Biochemist: A lone tryptophan sits in a helix beside the strands and loops that make up this site on the YlzJ-like protein from Paenibacillus. What does a nanobody need to fit there? Both chains are numbered sequentially, with no antibody scheme.

The target is: MKKKDIQLALVSSMCQRVHLVSGETYTGKCEINPISDVLEVSTQEGRLTLPYWTIKRFVSFNPRGETNEQTQTFR

The starting nanobody is: EVQLVESGGGVVQPGGSLRLSCAASGFTFDYYIEYWYRQAAGIERELIASISFDGRTNYVDSVKGRFTISRDNSENTMYLQMNSLRAEDTGLYYCAKLELPPLPGGAFRNTDEYWGQGTLVTVSS

In silico complex, binder last:
């Protein structure tokens, strides 16, 4: 994905299921590291580093464990 | 054993230059990110520059245009060229290395971040 599109996906939620171009998925809190210019994902098993080109799309999730393309939170 | 050793610190006048070195040994992965941090007295370490295994570099705004990070892969040594030094650049400078073992899909697992002992830079007249 382009960095801009990643930034937009993270505006409403840092909690994402990250789908890779390969078909792999990783789930956790996401942030862009502005110095190393990569996506970092804090998963239950540790922190991961994802180059932007590996990322296909995000699916946001909420504290109840549900998933969506954007946060379902409304008010 | 994994080891990082900084060198090249010293006393320099404002507007002067220094080149710091970070020699790495005992690391086994081909994928990594290396960093320079600095710490002034009484404040937390700040990240100032990075270089990735693919040669990409990044800087914080306060050092852009004055500092240059580089790497010599044949000597497994990272450098920080510091030009136009200011009093505010005074501090203990650390190198750090994050090894990135690969995971499926081109992802990487972050391992332990390794640190050197630091090299002191003093900018004073």

Structural biologist: Every structure and outcome here is computed rather than measured, with binding judged by how a prediction model scores each variant's interface. At the start, the binder's CDR3 lies along the target strand from R47 to P51 and reaches target E24 and Y26. CDR1, CDR2 and the framework meet the target loop at I35 and S36.

Biochemist: What does I33Q do in CDR1?

Structural biologist: Binder I33 rests against target S36. The mutant ranks far lower than the starting design, and the model cannot place it reliably. A polar amide may be a poor replacement for a hydrophobic side chain here.

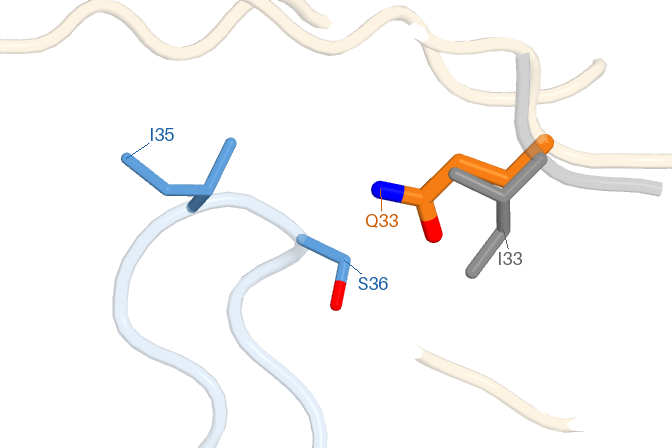
Binder substitution I33Q is laid onto the earlier pose, with the old side chain gray, the new one orange, and target I35 and S36 blue. Here and below, any dashes link polar atoms that lie close in one sampled model; some don't hold up in repeat predictions, and the text doesn't count them.

Biochemist: And G105P/R109K in CDR3?

Structural biologist: Binder G105 grazes target L20, S22, E24 and T54, while R109 hydrogen-bonds to the backbone of target E45. The pair scores far below the start, with no dependable binding geometry. Proline could forbid a turn that glycine allows, though this mutant alone cannot separate the substitutions.

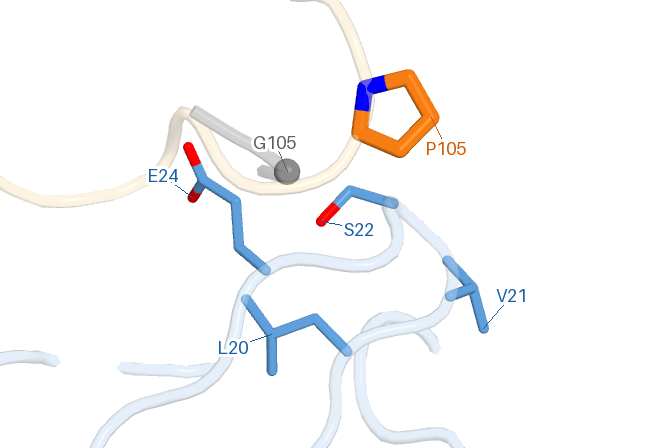
Binder substitution G105P is shown with target L20, V21, S22 and E24.

Biochemist: What about lengthening a CDR3 amide with N110Q?

Structural biologist: Binder N110 pairs its backbone with target R47, lies against R47 and L48, and hydrogen-bonds to T49, including its backbone. The mutant ranks about level with the start, so asparagine stays. Glutamine keeps most of those contacts, trading the bond to the target T49 backbone for one to E40, which may be an even exchange.

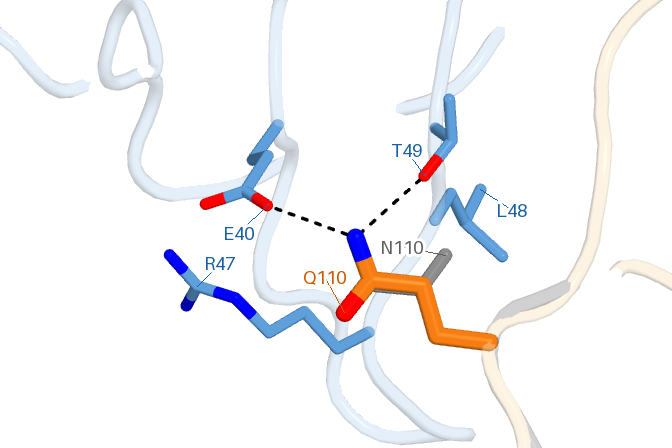
Binder substitution N110Q is shown with target E40, R47, L48 and T49.

Biochemist: How does D112N fare, further along CDR3?

Structural biologist: Binder D112 has no consistent contact with the target. This mutant ranks higher and becomes the best design so far. N112 makes no steady contact either, but elsewhere binder N58 gains target S36, R109 gains target L48, and N110 bonds to target E40, while I33 loses its packing with target S36. Removing the charge may adjust the loop, but no direct contact explains the gain.

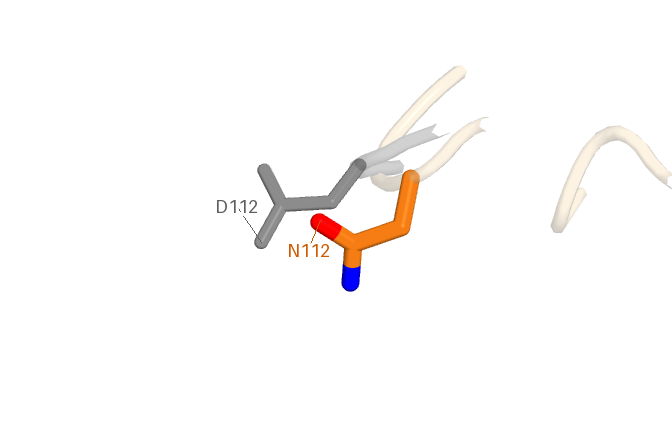
Binder substitution D112N is shown with no target residue close enough to draw.

Biochemist: With D112N carried forward, what comes of A107M/F108H?

Structural biologist: In CDR3, A107 nestles against target Y26 and L50, and F108 covers target P51 while pairing backbones with T49. The mutant is far inferior by the score, and its placement is uncertain. Methionine may crowd a small space, or histidine may cover the proline less well.

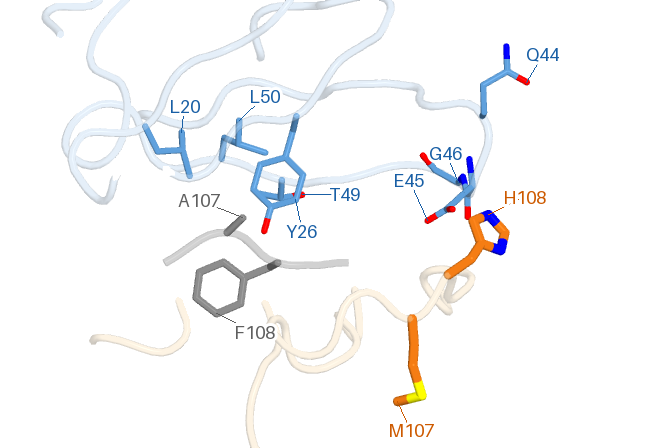
Binder substitutions A107M/F108H are laid onto the earlier pose beside target L20, Y26, Q44, E45, G46, T49 and L50.

Biochemist: And L103I/A107L in the same loop?

Structural biologist: Binder L103 touches target Y26 and L48, alongside A107 on target Y26 and L50. This pair ranks far below the best design so far and yields no trustworthy complex. Both side chains stay hydrophobic, so shape is the likely problem, either earlier branching at 103 or extra bulk at 107.

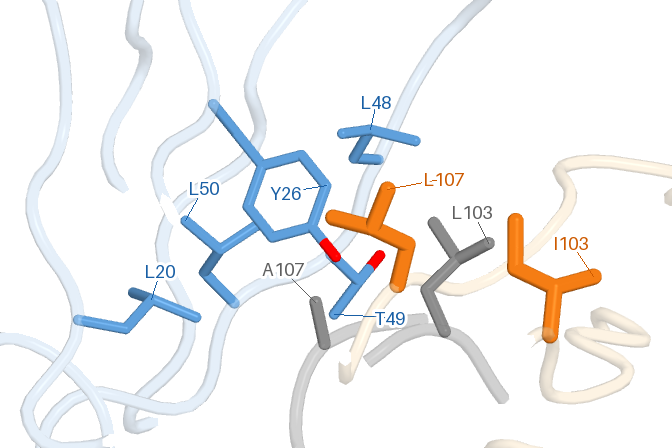
Binder substitutions L103I/A107L are laid onto the earlier pose beside target L20, Y26, L48, T49 and L50.

Biochemist: What happens with G106D?

Structural biologist: This CDR3 glycine brushes target P51 and T54. With aspartate the design ranks far lower, and the model finds no convincing arrangement. The loop may need glycine's backbone freedom, or lack room for a charged group.

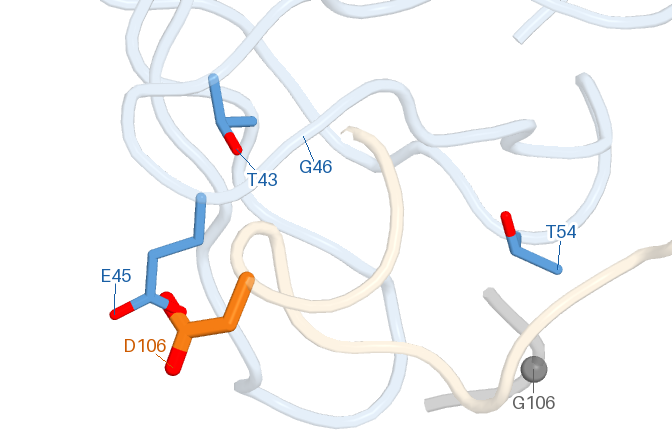
Binder substitution G106D is laid onto the earlier pose beside target T43, E45, G46 and T54.

Biochemist: How about I33L/N58E, across CDR1 and CDR2?

Structural biologist: Binder I33 now only skims target V38, and N58 leans on target I35 and S36. The mutant scores below the best design so far. L33 reaches the target tryptophan, W53, but E58 has no steady partner, binder V60 loses target I35, and N110 loses target L48. Glutamate may be unwelcome near target D37, though the leucine could also be responsible.

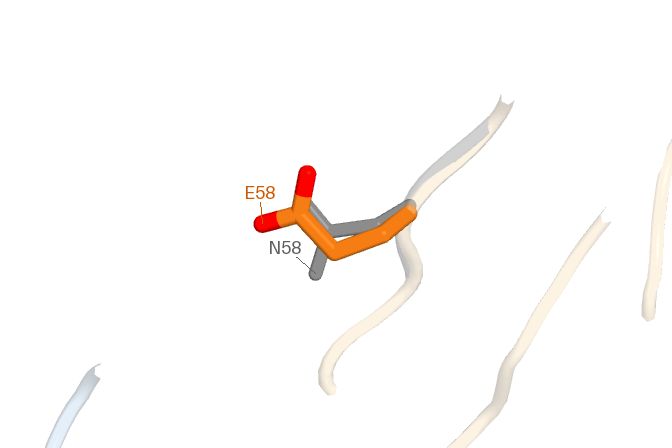
Binder substitution N58E is shown with the old binder laid onto the new pose and no target residue close enough to draw.

Biochemist: What does R109K do by itself?

Structural biologist: Binder R109 currently lies against target L48. The ranking is essentially unchanged, and arginine stays. Lysine makes the same contact, presumably through its similar aliphatic stem. That points to proline as the trouble in G105P/R109K, although that mutant lacks D112N.

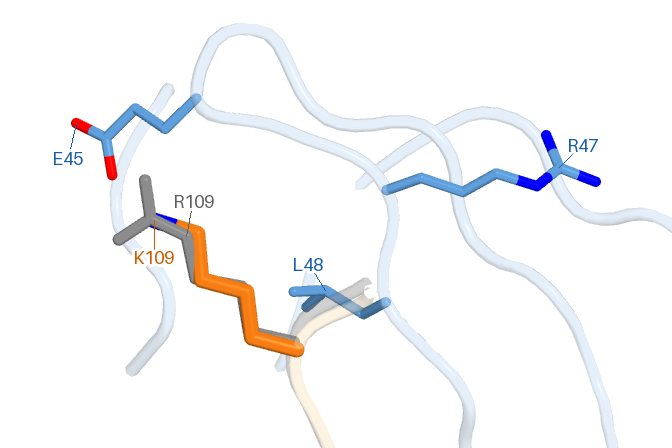
Binder substitution R109K is shown with target E45, R47 and L48.

Biochemist: And P104R, also in CDR3?

Structural biologist: Binder P104 sits against target E24, and its backbone hydrogen-bonds to target Y26. The two versions score about alike, so proline remains. Arginine preserves both interactions without a predicted salt bridge to E24, suggesting that the backbone matters more here than the side chain.

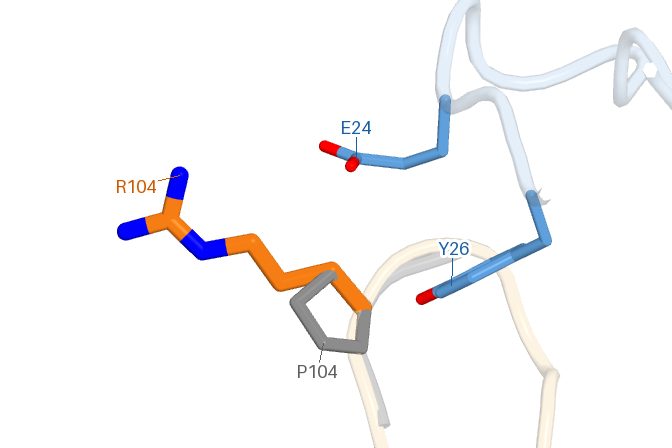
Binder substitution P104R is shown with target E24 and Y26.

Biochemist: What about E34M in CDR1?

Structural biologist: Binder E34 makes no lasting contact with the target. The mutant scores far below the best design so far and cannot be positioned with confidence. Interface contacts do not explain this, though the glutamate might support the binder's own loops.

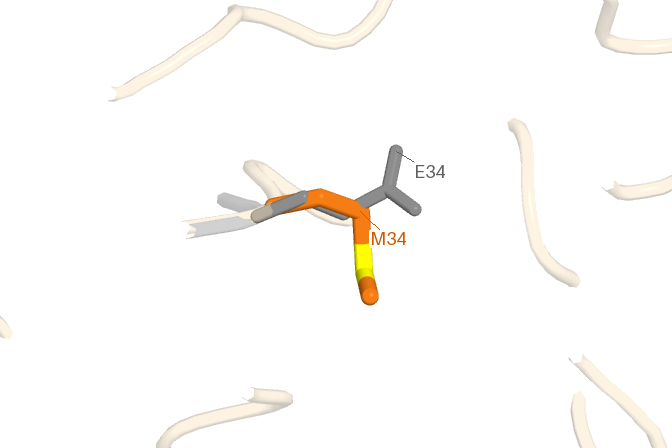
Binder substitution E34M is laid onto the earlier pose, with no target residue close enough to draw.

Biochemist: How does D54W fare in CDR2?

Structural biologist: Binder D54 only just reaches target W53. The mutant is superior by the score and becomes the best design so far. W54 settles against target V38, P51 and W53, and its broad ring probably suits that hydrophobic patch better than a carboxylate. Elsewhere, binder N58 shifts from target S36 to D37, L100 regains target T49, R109 again bonds to the target E45 backbone, and N110 loses its bond to target E40.

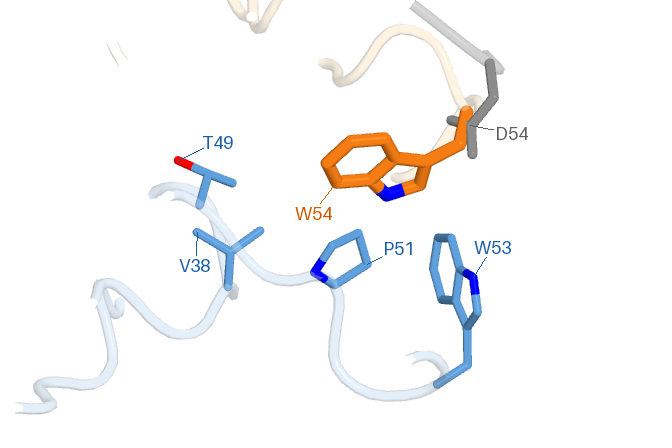
Binder substitution D54W is shown with target V38, T49, P51 and W53.

Biochemist: On top of D54W/D112N, what does R56K/L100F do?

Structural biologist: R56 in CDR2 forms a salt bridge with target D37, and L100 in CDR3 touches target T49. The pair ranks far lower, leaving no reliable complex to inspect. Lysine keeps the charge but may miss the geometry, or phenylalanine may be too bulky.

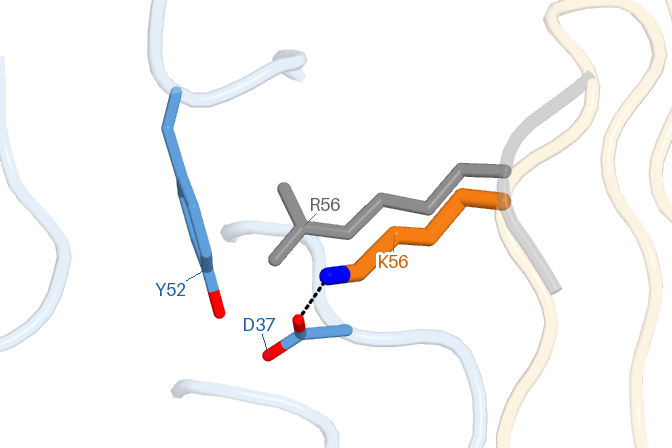
Binder substitution R56K is shown with target D37 and Y52.

Biochemist: And R56H/N58G, both in CDR2?

Structural biologist: Binder R56 has that salt bridge, and N58 contacts target I35 and D37. This mutant scores far above the best design so far and takes its place. H56 fits against target S36 and D37 and hydrogen-bonds to D37, while G58 has only a glancing contact with target I35. A compact ring and less bulk nearby may let the target loop seat more comfortably, but neither substitution can take the credit alone.

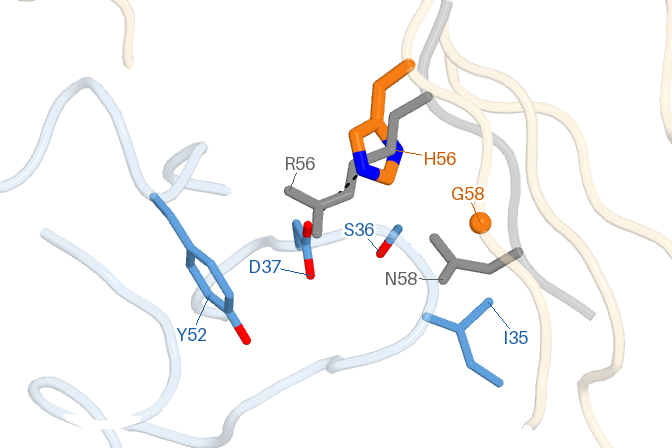
Binder substitutions R56H/N58G are shown with target I35, S36, D37 and Y52.

Biochemist: From there, what comes of W54I/H56N?

Structural biologist: Binder W54 now covers target V38 and P51, and H56 holds target S36 and D37. By the score, the mutant is far inferior. Neither new residue keeps a steady contact, and binder L100 loses target T49, although S50 gains contact with target I35 and a hydrogen bond to S36. The smaller side chains probably cannot reach what the rings do, but their separate costs are unknown.

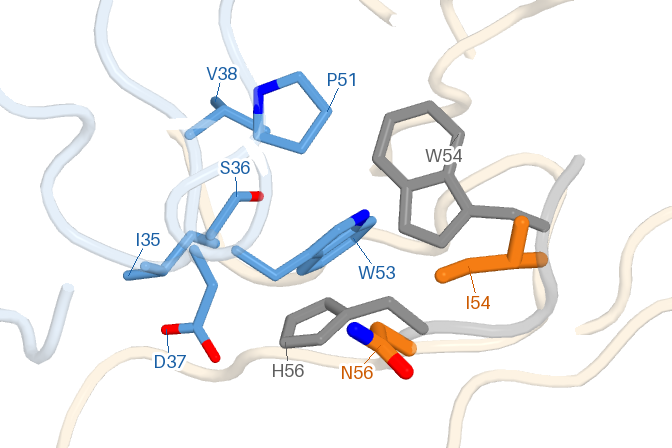
Binder substitutions W54I/H56N are shown with target I35, S36, D37, V38, P51 and W53.

Biochemist: What about F108Q in CDR3?

Structural biologist: Binder F108 still lies over target P51 and pairs backbones with T49. The mutant ranks far lower, with no well-defined placement. Glutamine could make the same backbone bond, so the likely loss is the hydrophobic ring against proline.

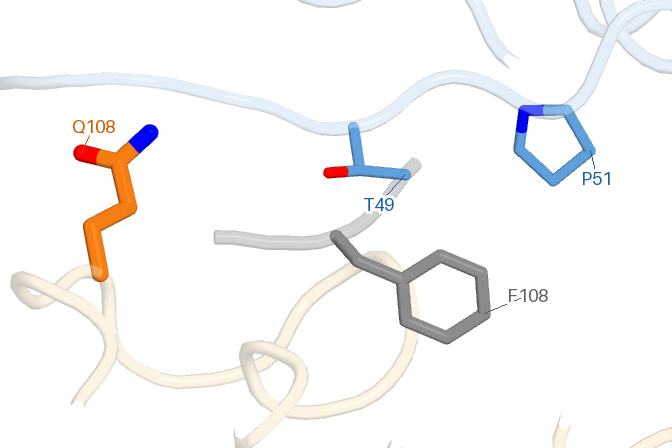
Binder substitution F108Q is laid onto the earlier pose beside target T49 and P51.

Biochemist: Which design comes out best overall?

Structural biologist: The one carrying D54W/R56H/N58G/D112N. It ranks far higher than the start, and its predicted interface is confident.

Its sequence is: EVQLVESGGGVVQPGGSLRLSCAASGFTFDYYIEYWYRQAAGIERELIASISFWGHTGYVDSVKGRFTISRDNSENTMYLQMNSLRAEDTGLYYCAKLELPPLPGGAFRNTNEYWGQGTLVTVSS

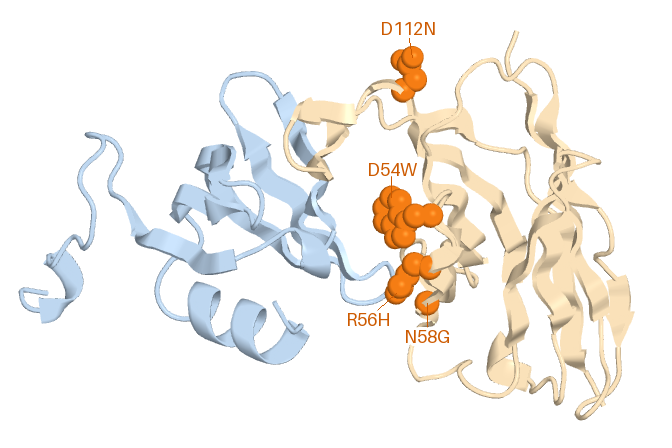
The final complex is shown with the target pale blue, the binder pale orange, and side chains that differ from the start as orange spheres.

Biochemist: So what does this target want from a binder?

Structural biologist: The predictions favor a CDR3 that hydrogen-bonds along the target strand at R47 and T49, with phenylalanine at binder 108 over target P51 and an amide at 110. They favor keeping binder L103 and the small A107 against target Y26, L48 and L50, and L100 against target T49. Binder 104 tolerates arginine, 109 tolerates lysine, and 112 does better as neutral asparagine.

In CDR2, they favor tryptophan at 54 on target V38 and P51, and histidine at 56 bonding to target D37, together with glycine at 58. Framework L47 and V60 supply hydrophobic cover for target I35.

On the binder, they argue against glutamine at 33 or 108, methionine at 34 and aspartate at 106. Less certainly, because the evidence comes from paired substitutions, they discourage proline at 105, more bulk at 100 or 107, an acid at 58, and smaller replacements for the rings at 54 and 56.